User: The target is a DUF1214 domain-containing protein from Rhodococcus.

Target sequence: MKSTMSGLGQAYLGAYLDADGNWLDGGRAYTLHVPAGVPAKLFWSATVYDVDTRCLVDNEQGRGDRGSRDTDLVVGDDGSVDLYFGPTAPPSRESNWVQTIPDRHWFCYFRLYGPLEPYFDRSWKLGDITGL

Starting minibinder: GKLKFEEKKEIVEVAGYRLNAVIIAVDPPDVFLDKDTINIFVIVPPDLPYKKQVKLSKKVRKYYKKRFKKELGKDVNVNIDIINEDPEDFLLQ

Predicted starting complex, target first:
């Protein structure tokens, strides 16, 4: 994912492609593994955008993001979070899912608000979005 | 020449809303971006329904694309990020 830093005290990692180098297809299911210990002093979020409009995904779910401030987020035993993207909710993981739109391409920004040293020295890394 | 600007905070009026906007970064062209991309965060009223946030962001993008085409003499990509958080928490360093 492409890394960018703003003067607002955030870093963001952007992806237009899955791990195989294909455009993210709104009609397919994907996952993003968020390792434990995200180095964000304040919070983190993953936000979904439509490639053609370059704006928030216009889904029926009525939200474009999932993040550390979601109280219903399912967290793994090791503190990691699996996020999901696709046209339908995955079983028992709707709380970790952002709906995408069939026949549309999307991109994701993963944001760290108040990024800490493990982001900068890359001891914490965010992998690619992968197709299911 | 290449786009050069500092991160800038401004207030814009779009679709009857007075919005705080932050122009953050210019991303140069790459394999998947055919031209310079300007990233802009827009802080919206926190009670605005999501569907209206989507519509407003499209109008804000249209405003900025038109403005930058006029100011820069070329077409650019504009990415609009919507922020519905407290501006003090988001804008402070």
């Amino acid at each position: 994912m492409k890394s960018t830093m703003s003067g607002l005290g955030q870093a963001y990692l952007g992806a237009y492609l899955d791990a195989d180098g294909n455009w993210l297809d709104g009609g397919r299911a994907y996952t993003l593994h968020v390792p434990a210990g995200v180095p964000a002093k304040l919070f983190w979020s993953a936000t979904v955008y439509d490639v053609d409009t370059r704006c928030l995904v216009d889904n029926e779910q009525g939200r474009g993001d999932r993040g550390s401030r979601d109280t219903d987020l399912v967290v793994g035993d090791d503190g990691s979070v699996d996020l999901y993207f696709g046209p339908t909710a995955p079983p028992s993981r709707e709380s970790n899912w952002v709906q995408t739109i069939p026949d549309r391409h999307w991109f994701c920004y993963f944001r760290l608000y108040g990024p800490l040293e493990p982001y900068f020295d890359r001891s914490w890394k965010l992998g690619d979005i992968t197709g299911l | 020449g290449k786009l050069k600007f500092e991160e800038k905070k401004e207030i814009v009026e779009v679709a009857g809303y007075r919005l705080n906007a932050v122009i953050i970064a210019v991303d140069p062209p790459d394999v998947f971006l055919d031209k310079d991309t300007i990233n802009i965060f827009v802080i919206v009223p926190p009670d605005l329904p999501y569907k209206k946030q989507v519509k407003l962001s499209k109008k804000v993008r249209k405003y900025y694309k038109k403005r930058f085409k006029k100011e820069l003499g070329k077409d650019v990509n504009v990415n609009i990020d919507i922020i519905n958080e407290d501006p003090e928490d988001f804008l402070l360093q």

Expert: Every structure and every effect on binding here is a model's prediction, not a measurement.

User: In the binder, Leu33 rests against the target's Tyr16, and Phe41 against its Gln10 and Arg111. What does Leu33Ile/Phe41Glu do?

Expert: Predicted affinity is essentially unchanged, so the starting design remains the incumbent. Ile33 grazes the target's Arg54, while Glu41 hydrogen-bonds to its Ser6 and Tyr12. The new polar contacts may offset the lost packing.

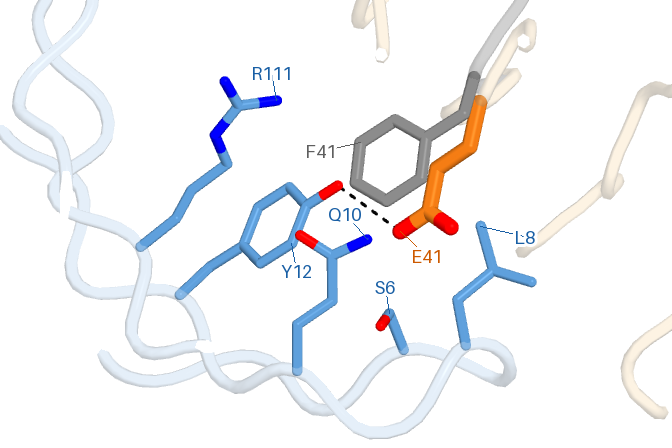
Phe41Glu near the target's Ser6, Gln10, Tyr12 and Arg111, with the old side chain gray, the new one orange and target residues blue. Here and below, any dashes link polar atoms that lie close in one sampled model; the text counts only contacts that most of the models share.

User: Binder Tyr50 lies along the target's Leu56, Val57 and Gly62 to Gly64, hydrogen-bonding to the backbone of Val57 and Gly64. Binder Phe90 touches target Gln10 and Tyr113. How does Tyr50Val/Phe90Tyr fare?

Expert: It is far less likely to bind, by the model, and cannot be placed reliably. Valine lacks tyrosine's reach and hydroxyl, a plausible cause, though either substitution could contribute.

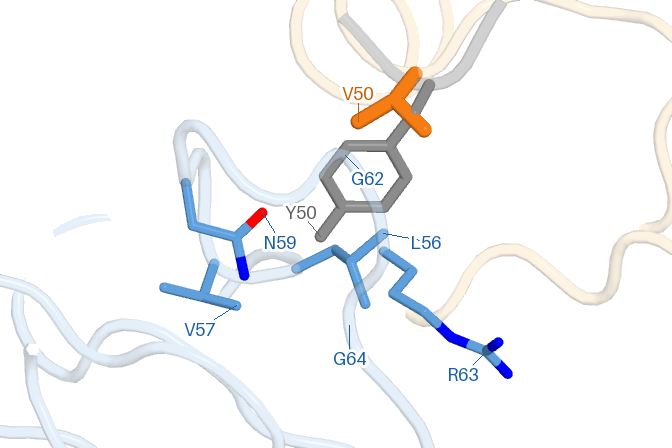
Tyr50Val with the target's Leu56, Val57 and Gly62 to Gly64.

User: And Asn77Val, where the binder's asparagine leans on target Arg54?

Expert: Predicted affinity rises, making this the incumbent. Val77 only brushes Arg54, while binder Pro28 and Asn39 gain hydrogen bonds to target Lys2 and Tyr12. Valine favors strands and may steady this one.

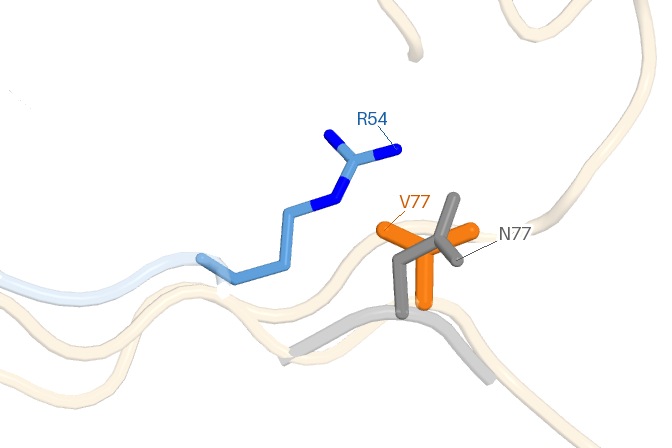
Asn77Val beside the target's Arg54.

User: Binder Val54 touches target Asp58, and binder Pro87 has no lasting contact. What about Val54Ile/Pro87Asp?

Expert: This mutant scores above the incumbent and replaces it. In a shifted pose, the longer Ile54 reaches target Leu56 as well as Asp58, and Asp87 forms a salt bridge with target Arg69. Added hydrophobic contact, charge pairing or both could be responsible.

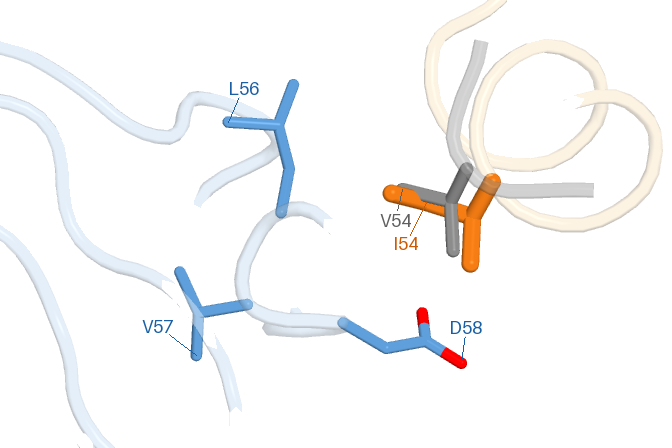
Val54Ile with the target's Leu56, Val57 and Asp58.

User: What happens with Tyr50Glu/Gln93Arg? The binder's Tyr50 still holds the target loop from Leu56 to Gly64, and its Gln93 has no regular partner.

Expert: Predicted affinity falls sharply, and no dependable pose emerges. Glutamate probably cannot replace the ring against that loop, though Arg93's effect is not separated out.

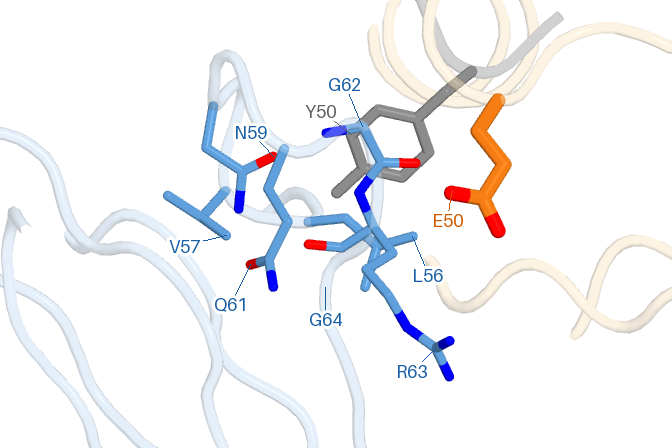
Tyr50Glu with the target's Leu56, Val57, Gly62 and Arg63.

User: Binder Lys51 forms salt bridges with target Asp58 and Glu60. Binder Arg61 touches target Thr53 and Arg54 and hydrogen-bonds to Thr53's backbone. How about Lys51Arg/Arg61Phe?

Expert: It is predicted to bind worse, and is dropped. Arg51 keeps the charge but loses the salt bridges, while Phe61 retains only contact with Arg54. Losing these polar links is the likely cost.

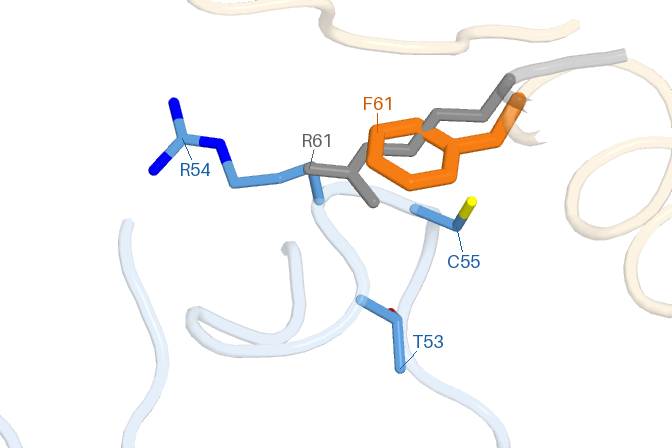
Arg61Phe with the target's Thr53, Arg54 and Cys55.

User: What does Phe41Tyr do alone, given that the binder's ring now sits against target Arg111?

Expert: Predicted affinity decreases, so the incumbent stays. Tyr41 touches target Gln10 instead, and binder Val26 and Leu33 lose target Tyr12 and Tyr16. The added hydroxyl may reposition the ring and disturb the neighboring binder loop.

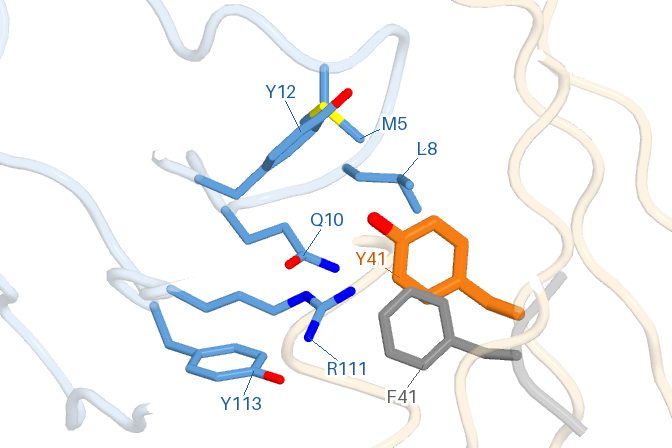
Phe41Tyr with the target's Gln10, Tyr12 and Arg111.

User: Binder Lys58 touches target Thr53, and binder Phe90 now rests on target Leu42 and Phe43. What comes of Lys58Glu/Phe90Ile?

Expert: The mutant scores below the incumbent. The pose moves, Glu58 only skims target Cys55, and Ile90 keeps Leu42 but loses Phe43. An aromatic ring may cover that hydrophobic patch better, although the charge reversal could also matter.

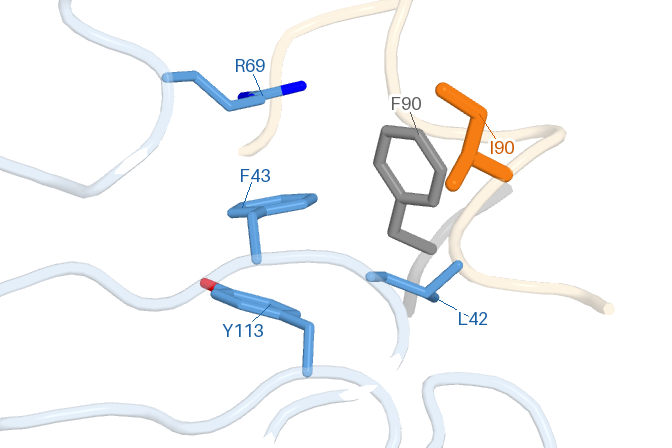
Phe90Ile with the target's Leu42, Phe43 and Tyr113.

User: And Asp30Leu/Asp81Glu? Binder Asp30 grazes target Gly14 and Tyr16, while binder Asp81 hydrogen-bonds to target Tyr49 and pairs with Arg111.

Expert: By the model, it is less likely to bind, and is set aside. Leu30 meets target Tyr109, and Glu81 keeps the salt bridge but trades Tyr49 for target Tyr12 and Tyr113. The pose shifts, and binder Ile54 loses target Leu56. The longer acid may push the binder out of register, but Leu30 could too.

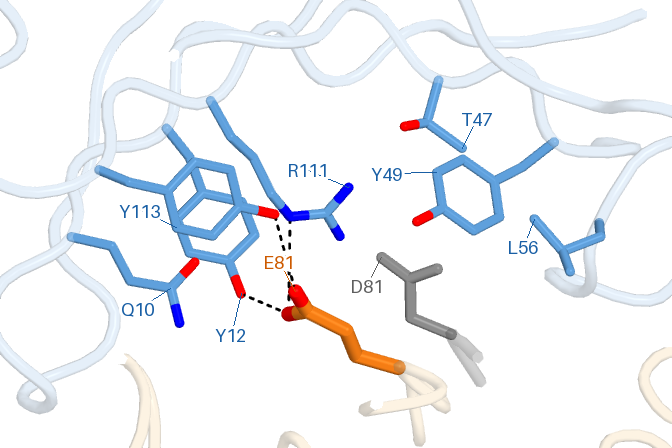
Asp81Glu with the target's Tyr12, Tyr49, Arg111 and Tyr113.

User: What about Asp27Trp/Tyr50Arg? Binder Asp27 lightly touches target Tyr12, and Tyr50 has its usual hold on the target loop.

Expert: Predicted affinity decreases steeply, and the model finds no convincing placement. Flexible, charged arginine is probably a poor stand-in for the ring, and bulky Trp27 may add trouble.

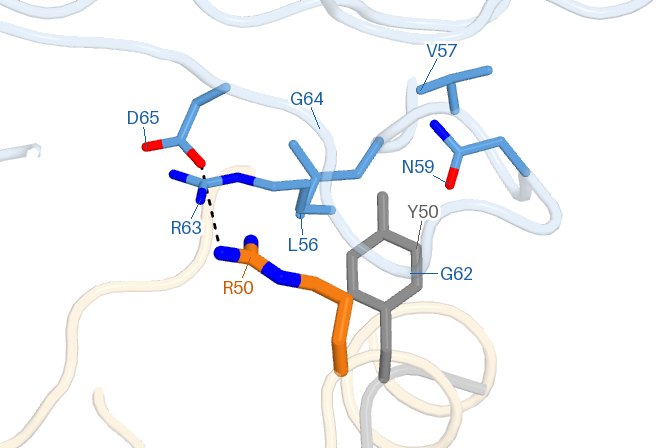
Tyr50Arg with the target's Leu56, Val57, Arg63 and Gly64.

User: How does Phe41Tyr/Tyr50His do, replacing the binder's rings against target Arg111 and the Leu56 to Gly64 loop?

Expert: It scores far below the incumbent. Tyr41 hydrogen-bonds to target Gln10. His50 keeps the packing and the bond to Val57, but misses Gly64. Phe41Tyr alone costs less, suggesting that the shorter histidine adds its own penalty.

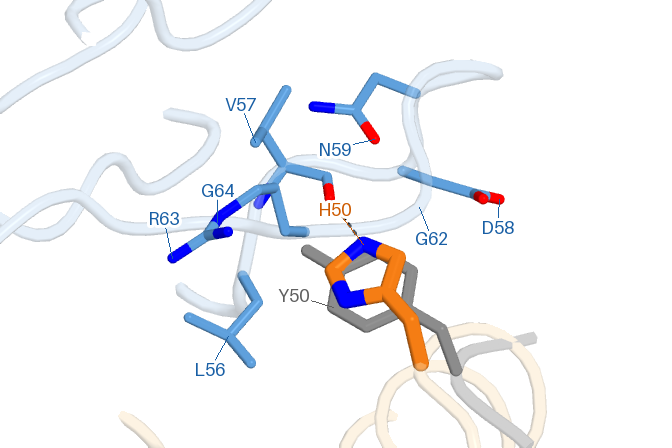
Tyr50His with the target's Leu56, Val57 and Gly62 to Gly64.

User: Binder Pro46 has no stable contact, while binder Asn79 hydrogen-bonds to target Arg54 and Tyr109. What does Pro46Asp/Asn79Ile do?

Expert: Predicted affinity increases, and it becomes the incumbent. Asp46 also finds no partner, but Ile79 nestles among the target's Tyr49, Arg54, Phe107 and Tyr109. This largely aromatic pocket seems to suit a hydrophobic side chain, though Asp46 could help indirectly.

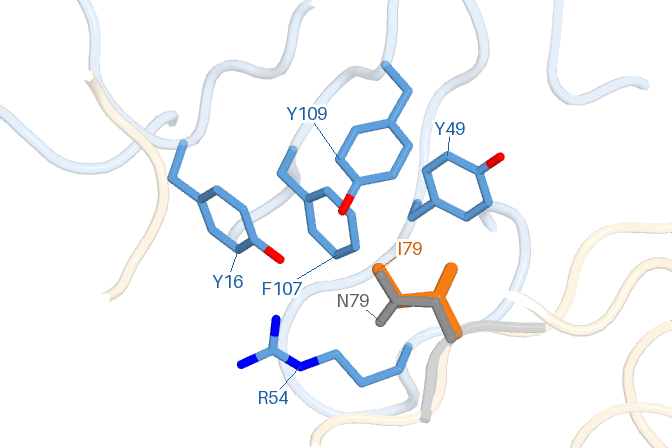
Asn79Ile with the target's Tyr49, Arg54, Phe107 and Tyr109.

User: And Lys74Tyr/Phe90Tyr? Binder Lys74 makes no persistent contact, and Phe90 lies against target Leu42 and Phe43.

Expert: This mutant is predicted to bind better and takes over. Tyr74 remains unengaged and Tyr90 keeps the same partners, so their contacts do not explain the gain. Elsewhere, binder Phe32 reaches target Phe107. Since Tyr90 is tolerated here, Val50 looks the likelier cause of the Tyr50Val/Phe90Tyr result.

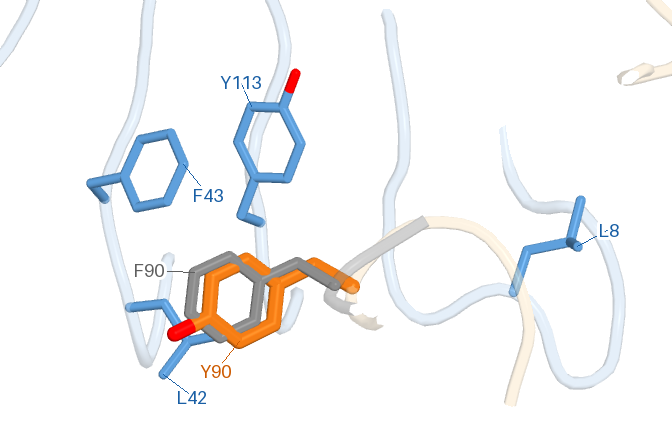
Phe90Tyr with the target's Leu42, Phe43 and Tyr113.

User: Binder Phe41 touches target Arg111, and binder Ile82 touches target Leu56. How does Phe41Gln/Ile82Arg fare?

Expert: Predicted affinity falls a long way, so it is discarded. The pose changes, with Gln41 meeting target Leu8 and Gln10, and Arg82 leaving Leu56 to graze target Asp65. Because a mutant with polar Glu41 holds level, losing hydrophobic Ile82 may be the larger problem.

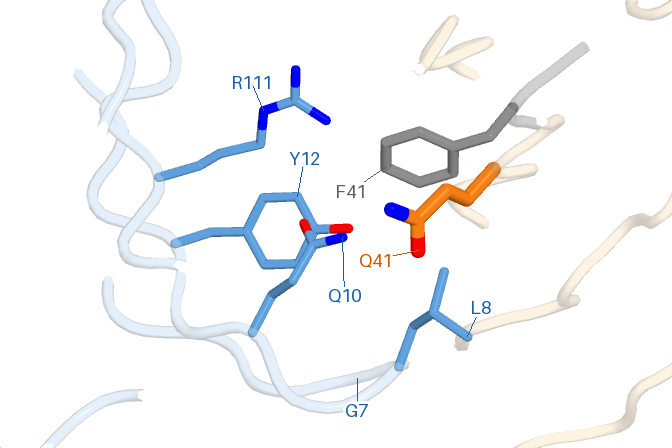
Phe41Gln with the target's Leu8, Gln10 and Arg111.

User: What about Pro28Glu/Tyr50Lys? Binder Pro28 lacks a consistent contact, while Tyr50 touches target Gly62 and Arg63 and bonds to Val57 and Gly64.

Expert: It is predicted to bind much worse, with no trustworthy pose. Glu28 may contribute, but lysine's lack of a tyrosine ring and hydroxyl fits the pattern at position 50.

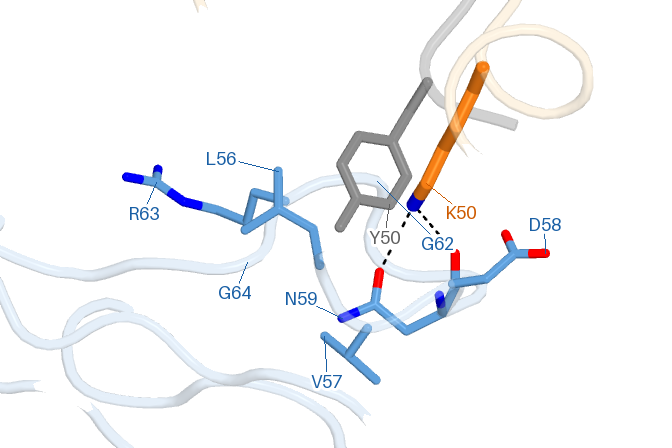
Tyr50Lys with the target's Val57 and Gly62 to Gly64.

User: And Leu33Ser/Leu91Ile? Binder Leu33 now has no regular contact, and binder Leu91 brushes target Gly9, Gln10 and Tyr113.

Expert: The mutant scores far below the incumbent. Ser33 stays unengaged, and Ile91 settles against target Phe43 and Tyr113. Meanwhile, binder Asp27 loses target Lys2 and Tyr12, and binder Val31 loses target Trp23. Leu33 may support that binder loop, though neither substitution is isolated.

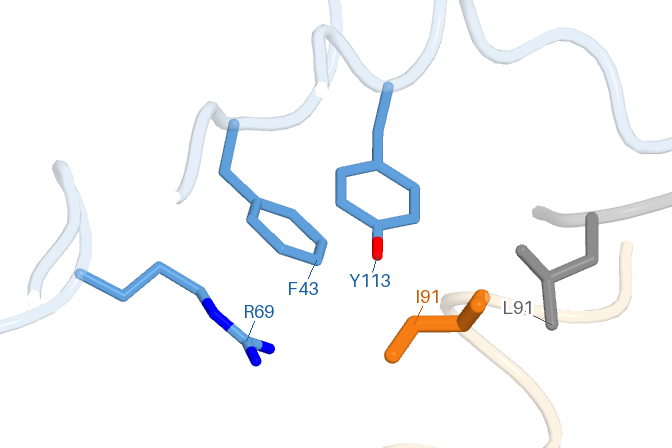
Leu91Ile with the target's Phe43, Arg69 and Tyr113, the old binder overlaid on the new pose.

User: Which design is best overall?

Expert: The one carrying Pro46Asp/Val54Ile/Lys74Tyr/Asn77Val/Asn79Ile/Pro87Asp/Phe90Tyr. It is predicted to bind far better than the start, with a confidently modelled interface.

Final sequence: GKLKFEEKKEIVEVAGYRLNAVIIAVDPPDVFLDKDTINIFVIVPDDLPYKKQIKLSKKVRKYYKKRFKKELGYDVVVIIDIINEDDEDYLLQ

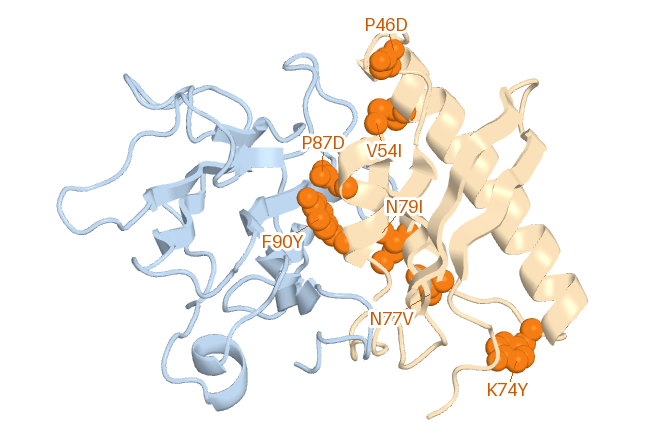
The final complex, with the target pale blue, the binder pale orange and side chains that differ from the start as orange spheres.

User: What does this target want from a binder?

Expert: Above all, the predictions favor tyrosine at binder position 50, against the target's Val57 to Gly64 loop. They also favor a binder strand that pairs through Ile80's backbone with target Arg54, with valine at 77, isoleucine at 79 in the aromatic pocket, and a short acid at 81 for target Tyr49 and Arg111.

Binder isoleucines at 54 and 82 cover target Leu56, and an aromatic at 90 covers target Leu42 and Phe43. Around them, binder Lys51 pairs with target Asp58 and Glu60, binder Asp87 with target Arg69, and binder Arg61 bonds to target Thr53.

The predictions argue against replacing the binder's Tyr50 or putting tyrosine at 41. More tentatively, since these substitutions come in pairs, they disfavor a charge at 82, serine at 33, and even the conservative Lys51Arg, Asp81Glu and Leu91Ile.